Client: This site on a SagB family peptide dehydrogenase from a Bacteroidia bacterium mixes charged and amide side chains with leucines and aromatic rings. How can an antibody Fv cover the greasy parts while satisfying the polar ones?

The target is: MDWAIVWGDSLEMYVVALHCSMSSGLYHYQVRDNALECLRQGDCTQLLLEMIQAEPYVDLASSSVVLFITGCIECQMIKYGGRAYRFMQNEVGSVTQMATLIAEALELGSCILGGYNDDGLNDFLQVDGVFESVQSVMVVGKER

The starting Fv is: VH: EVQLVESGGGLIQPGGSLRLSCAASGLTLRNNWMSWVRQAPGKGLEWVSVLIFRDRANYAGSVKGRFTISRDNSKNTLYLQMNSLRAEDTAVYYCARLGMTNEFDVWGQGTTVTVSS VL: DIQMTQSPSSLSASVGDRVTITCRASQSIGSRLNWYQQKPGKAPKLLIYAASTLQSGVPSRFSGSGSGTDFTLTISSLQPEDFATYYCQQYDYLGRSTFGPGTKVDIK

Consultant: All structures and binding outcomes here are computed predictions, with nothing measured experimentally. H: and L: mark the binder's heavy and light chains, target residues have no prefix, and numbering is sequential along each chain.

Client: What does H:p.Asn31Gly do in CDR-H1?

Consultant: It is predicted to be harmful. H:Asn31 rests against Cys38 and shares a backbone hydrogen bond with Gln41, whereas the variant has no reliable pose. Glycine removes the side chain and may loosen the loop.

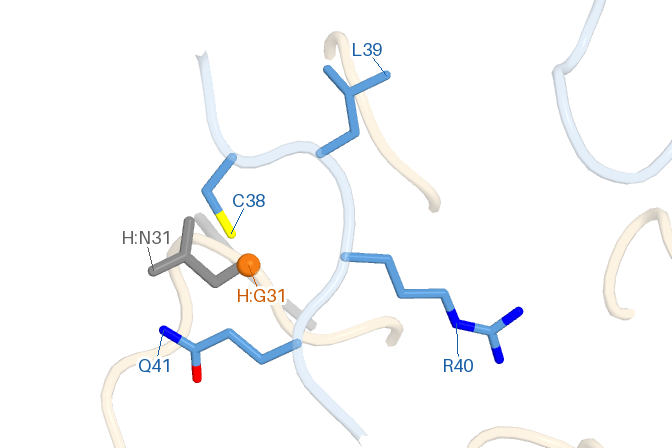
H:p.Asn31Gly near Cys38 and Gln41, with the old side chain gray, the new orange and target residues blue. These views use one predicted model apiece and draw its polar contacts as dashes; the text goes by what most predictions agree on, which may be fewer bonds.

Client: And H:p.Phe53Leu + L:p.Arg32Met + L:p.Leu94Phe?

Consultant: Computed binding goes down. Beforehand, H:Phe53 nestles among Leu26, Leu39, Leu125 and Gln126, L:Arg32 grazes Glu50, and L:Leu94 meets Asp123. The variant's placement is uncertain, and no single mutation can be blamed.

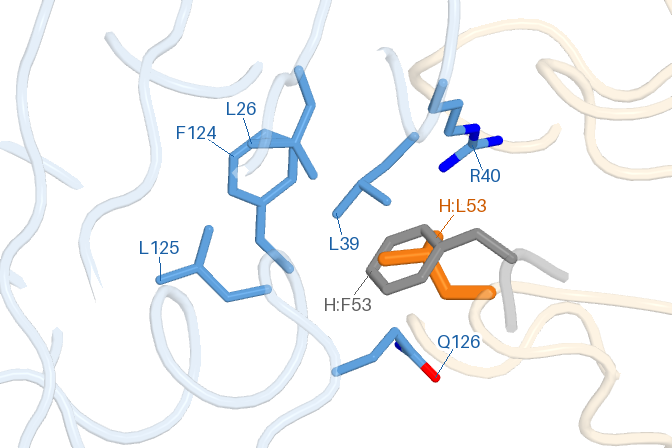
H:p.Phe53Leu with Leu26, Leu39, Leu125 and Gln126.

Client: What about H:p.Asn31Gln + H:p.Gly99Thr + H:p.Met100Asn?

Consultant: This step is inferior by the score, with no dependable pose. Besides altering the contact with Cys38, it changes CDR-H3, where the H:Gly99 backbone hydrogen-bonds to Arg40 and H:Met100 lies across Arg40, Gly42, Asp43, Cys44 and Phe124. The effects cannot be separated.

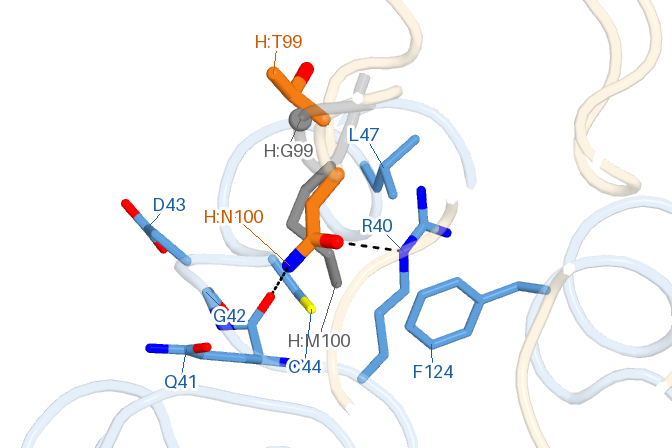
H:p.Gly99Thr + H:p.Met100Asn beside Arg40 through Cys44.

Client: How does H:p.Arg54Lys fare in CDR-H2?

Consultant: It is computed to be unfavorable. H:Arg54 hydrogen-bonds to Tyr14, and the lysine variant cannot be placed reliably. Positive charge alone is apparently insufficient.

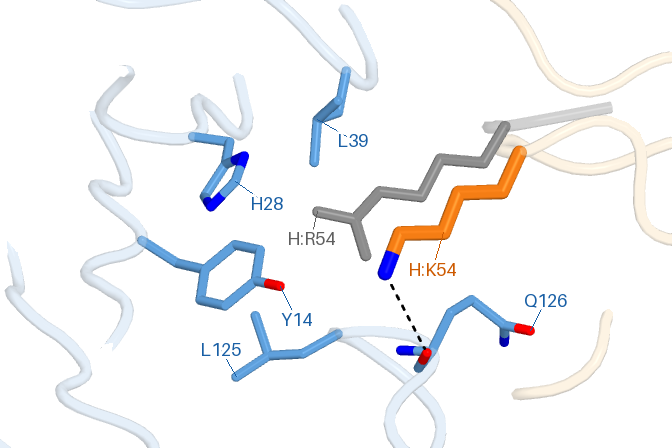
H:p.Arg54Lys near Tyr14, His28 and Leu39.

Client: And H:p.Ile52Leu?

Consultant: Computed binding goes up sharply, making this the working design. Either side chain touches Gln126, but now H:Trp33 also contacts that glutamine and the H:Phe53 backbone hydrogen-bonds to it. H:Arg54 trades its Tyr14 bond for a salt bridge with Glu37. Moving the side-chain branch away from the backbone may let the neighbors settle better.

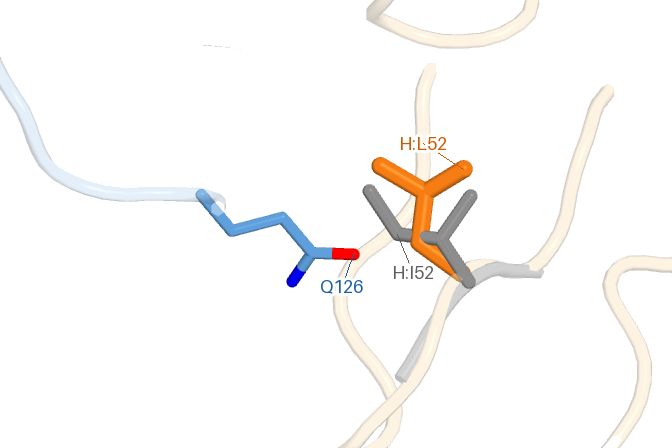
H:p.Ile52Leu beside Gln126.

Client: What comes of H:p.Met100Leu?

Consultant: It is predicted to be very harmful. Methionine lies along Arg40, Gly42, Asp43 and Cys44, while leucine yields no trustworthy pose. Its forked end may fit this stretch poorly.

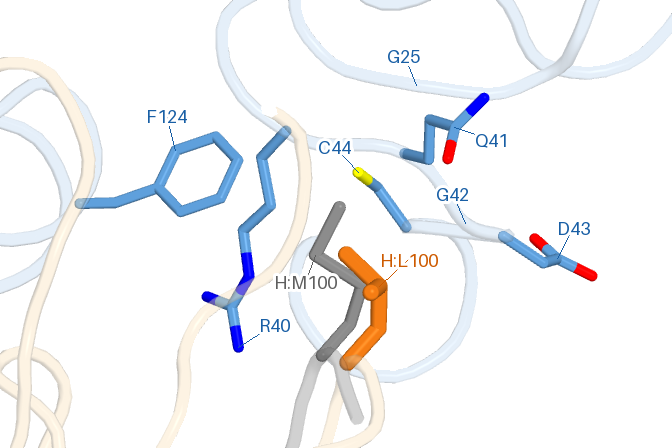
H:p.Met100Leu with Arg40 through Cys44 and Phe124.

Client: What about H:p.Trp33Tyr in CDR-H1?

Consultant: It is superior by the score and joins the working design. Tyrosine keeps a ring against Arg40 and replaces simple contact with Gln126 by a hydrogen bond, which plausibly suits that amide better.

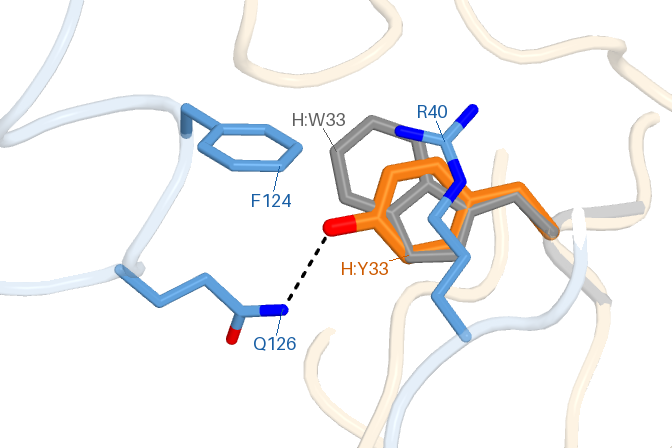
H:p.Trp33Tyr with Arg40, Phe124 and Gln126.

Client: And L:p.Ser31Lys in CDR-L1?

Consultant: It is predicted to be harmless, but brings no gain and is not kept. Neither residue steadily touches the target, although H:Thr101 picks up a contact with Leu47.

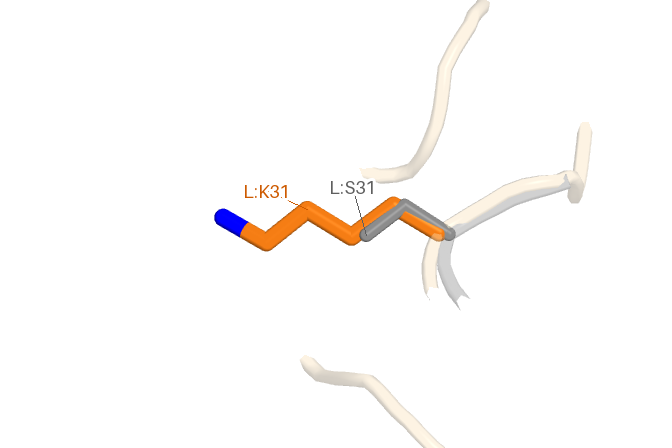
L:p.Ser31Lys, with no target residue close enough to draw.

Client: How about H:p.Leu98Gln + H:p.Met100Thr + H:p.Glu103Ser?

Consultant: The step is computed to be favorable, and all three enter the working design. H:Thr100 still touches Arg40, Gly42 and Cys44, and hydrogen-bonds to the Asp43 backbone. Before and after, position H:98 only brushes Arg40 and H:103 has no steady contact.

Elsewhere, H:Asn102 gains packing against Leu47, and L:Tyr91 against Glu50. Packing of H:Asn31 with Gln41 and H:Thr101 with Gln46 is lost, as is the H:Phe53 backbone bond. Threonine's new bond may contribute, but the credit belongs to the set.

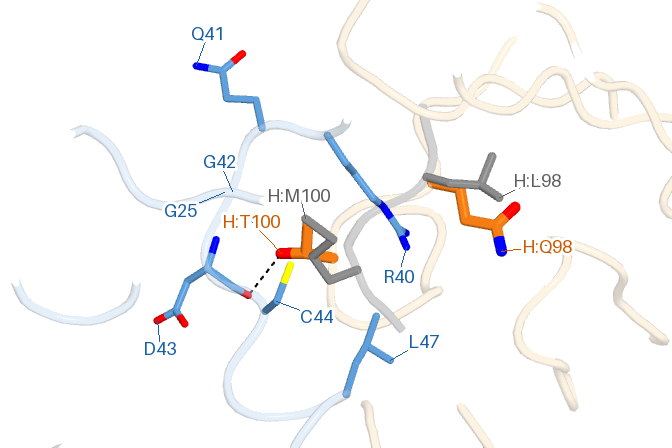
H:p.Leu98Gln + H:p.Met100Thr near Arg40 through Cys44.

Client: What does H:p.Tyr33Lys do?

Consultant: Computed binding goes down steeply, and no reliable pose emerges. Tyrosine lies against Arg40 and bonds to Gln126. Lysine lacks the ring and probably puts a repelling charge beside that arginine.

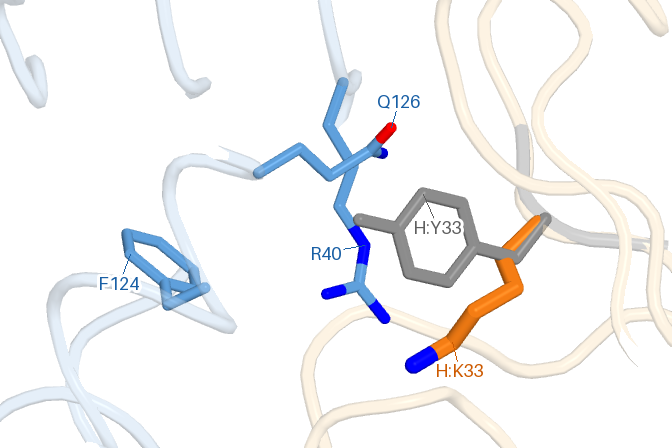
H:p.Tyr33Lys laid onto the earlier design's pose, with Arg40 and Gln126.

Client: And H:p.Asn32Ser?

Consultant: Computed binding is about unchanged, so the working design stays. Serine gives up asparagine's hydrogen bond to Gln41, and H:Arg30 loses its salt bridge with Glu37. The contacts do not explain why this costs so little.

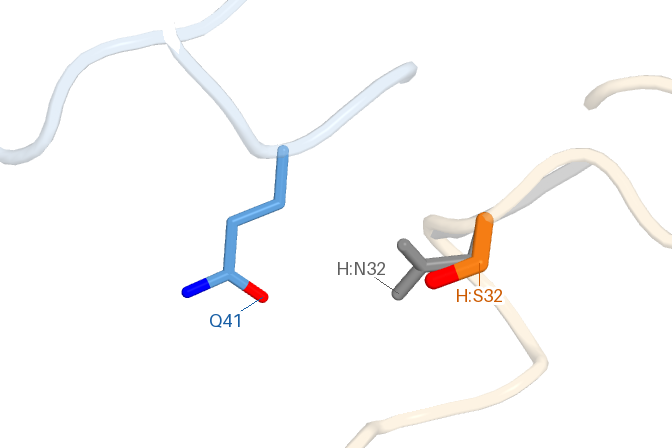
H:p.Asn32Ser beside Gln41.

Client: How does H:p.Arg54Ser fare?

Consultant: It is far inferior by the score. In the working design, H:Arg54 hydrogen-bonds to His28, pairs with Glu37 and leans on Leu39. The variant has no credible pose, and short, neutral serine presumably cannot fill those roles.

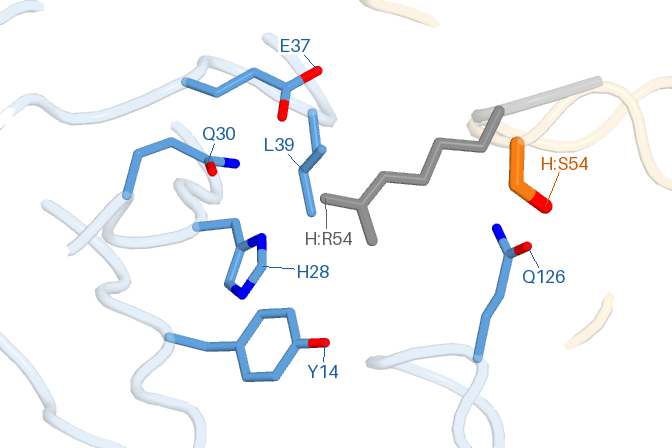
H:p.Arg54Ser laid onto the earlier design's pose, with His28, Glu37 and Leu39.

Client: What about H:p.Asn102Thr?

Consultant: It is level by the score and is not carried forward. Threonine keeps the Leu47 contact, while the hydrogen bond to Arg40 and the packing of L:Tyr91 against Glu50 disappear. Both therefore seem dispensable here.

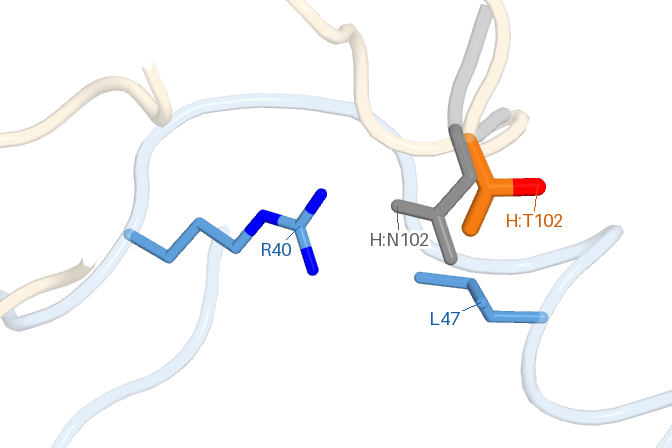
H:p.Asn102Thr with Arg40 and Leu47.

Client: And H:p.Tyr33Phe + H:p.Thr100Ser + L:p.Ala50Leu?

Consultant: Together they are predicted to be harmful. H:Phe33 still meets Arg40 but has no hydroxyl for Gln126. H:Ser100 retains Gly42 and the Asp43 bond, yet loses Arg40 and Cys44. In CDR-L2, L:Leu50 touches Gln46 as alanine does, and L:Arg32 replaces L:Tyr91 in packing against Glu50. The missing hydroxyl or methyl could matter, but neither is isolated.

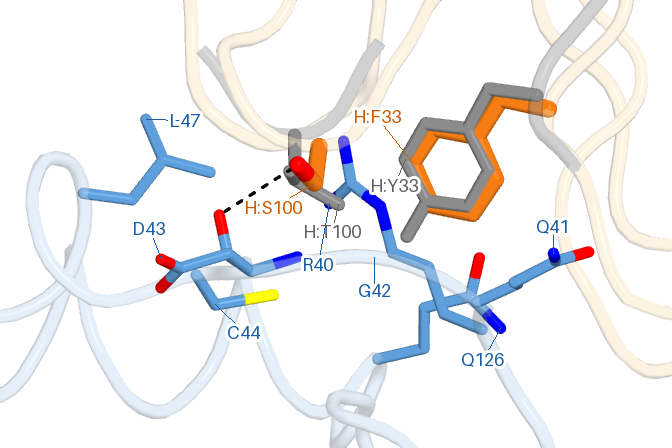
H:p.Tyr33Phe + H:p.Thr100Ser with Arg40, Asp43, Cys44 and Gln126.

Client: What does H:p.Phe53Leu do alone?

Consultant: It is computed to be unfavorable. Leucine keeps Leu39 and Gln126, adding an Arg40 contact and a backbone bond to Gln126, but no longer reaches Leu26 or Leu125. H:Arg56 also loses its packing with Gln126. The larger ring probably spans the leucine patch better.

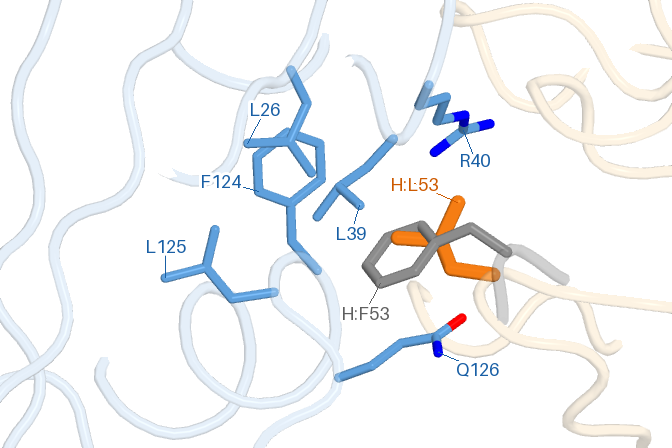
H:p.Phe53Leu among Leu26, Leu39, Arg40, Leu125 and Gln126.

Client: And H:p.Phe53Ser + H:p.Asn102Arg + L:p.Tyr91Leu?

Consultant: Computed binding goes down greatly, leaving the pose uncertain. The step removes the ring from the leucine patch, puts a positive charge where H:Asn102 bonds to Arg40, and removes the CDR-L3 tyrosine that hydrogen-bonds to Glu50. Any of these could contribute.

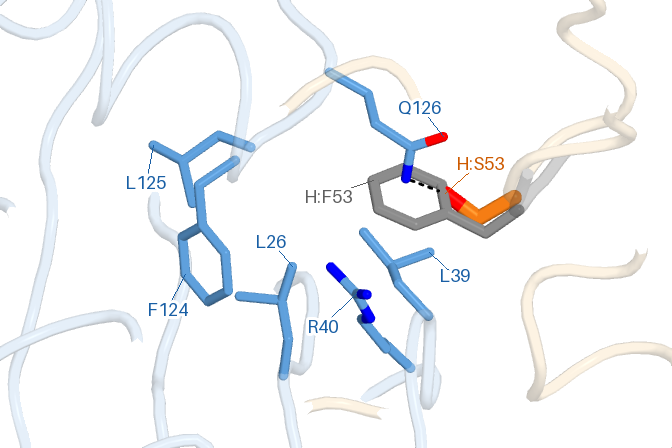
H:p.Phe53Ser with Leu26, Leu39 and Leu125.

Client: Which design is best overall?

Consultant: The one carrying H:p.Trp33Tyr + H:p.Ile52Leu + H:p.Leu98Gln + H:p.Met100Thr + H:p.Glu103Ser. It is far superior to the start by the score, with a confidently predicted interface.

Its sequence is: VH: EVQLVESGGGLIQPGGSLRLSCAASGLTLRNNYMSWVRQAPGKGLEWVSVLLFRDRANYAGSVKGRFTISRDNSKNTLYLQMNSLRAEDTAVYYCARQGTTNSFDVWGQGTTVTVSS VL: DIQMTQSPSSLSASVGDRVTITCRASQSIGSRLNWYQQKPGKAPKLLIYAASTLQSGVPSRFSGSGSGTDFTLTISSLQPEDFATYYCQQYDYLGRSTFGPGTKVDIK

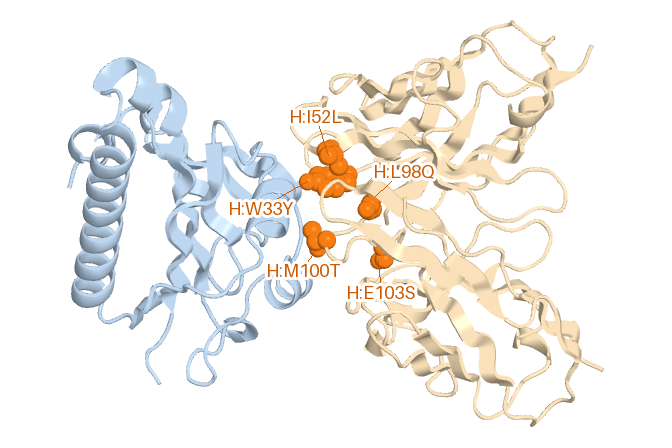
The final complex, with the target pale blue, the binder pale orange and side chains that differ from the start as orange spheres.

Client: So what does this target want from a binder?

Consultant: In CDR-H2, the predictions favor leucine at H:52 beside Gln126, phenylalanine at H:53 across the leucine patch, and arginine at H:54 reaching His28 and Glu37. In CDR-H1, they favor H:Asn31 against Cys38 and Gln41, and H:Tyr33, offering Arg40 a ring and Gln126 a hydrogen bond. In CDR-H3, they favor H:Thr100 along the backbone around Asp43, together with H:Gln98 and H:Ser103. L:Tyr91 and L:Tyr93 both bond to Glu50 on the helical side, though neither is tested alone.

The predictions argue against smaller side chains at H:53 or H:54, glycine at H:31, leucine at H:100, and probably added positive charge beside Arg40.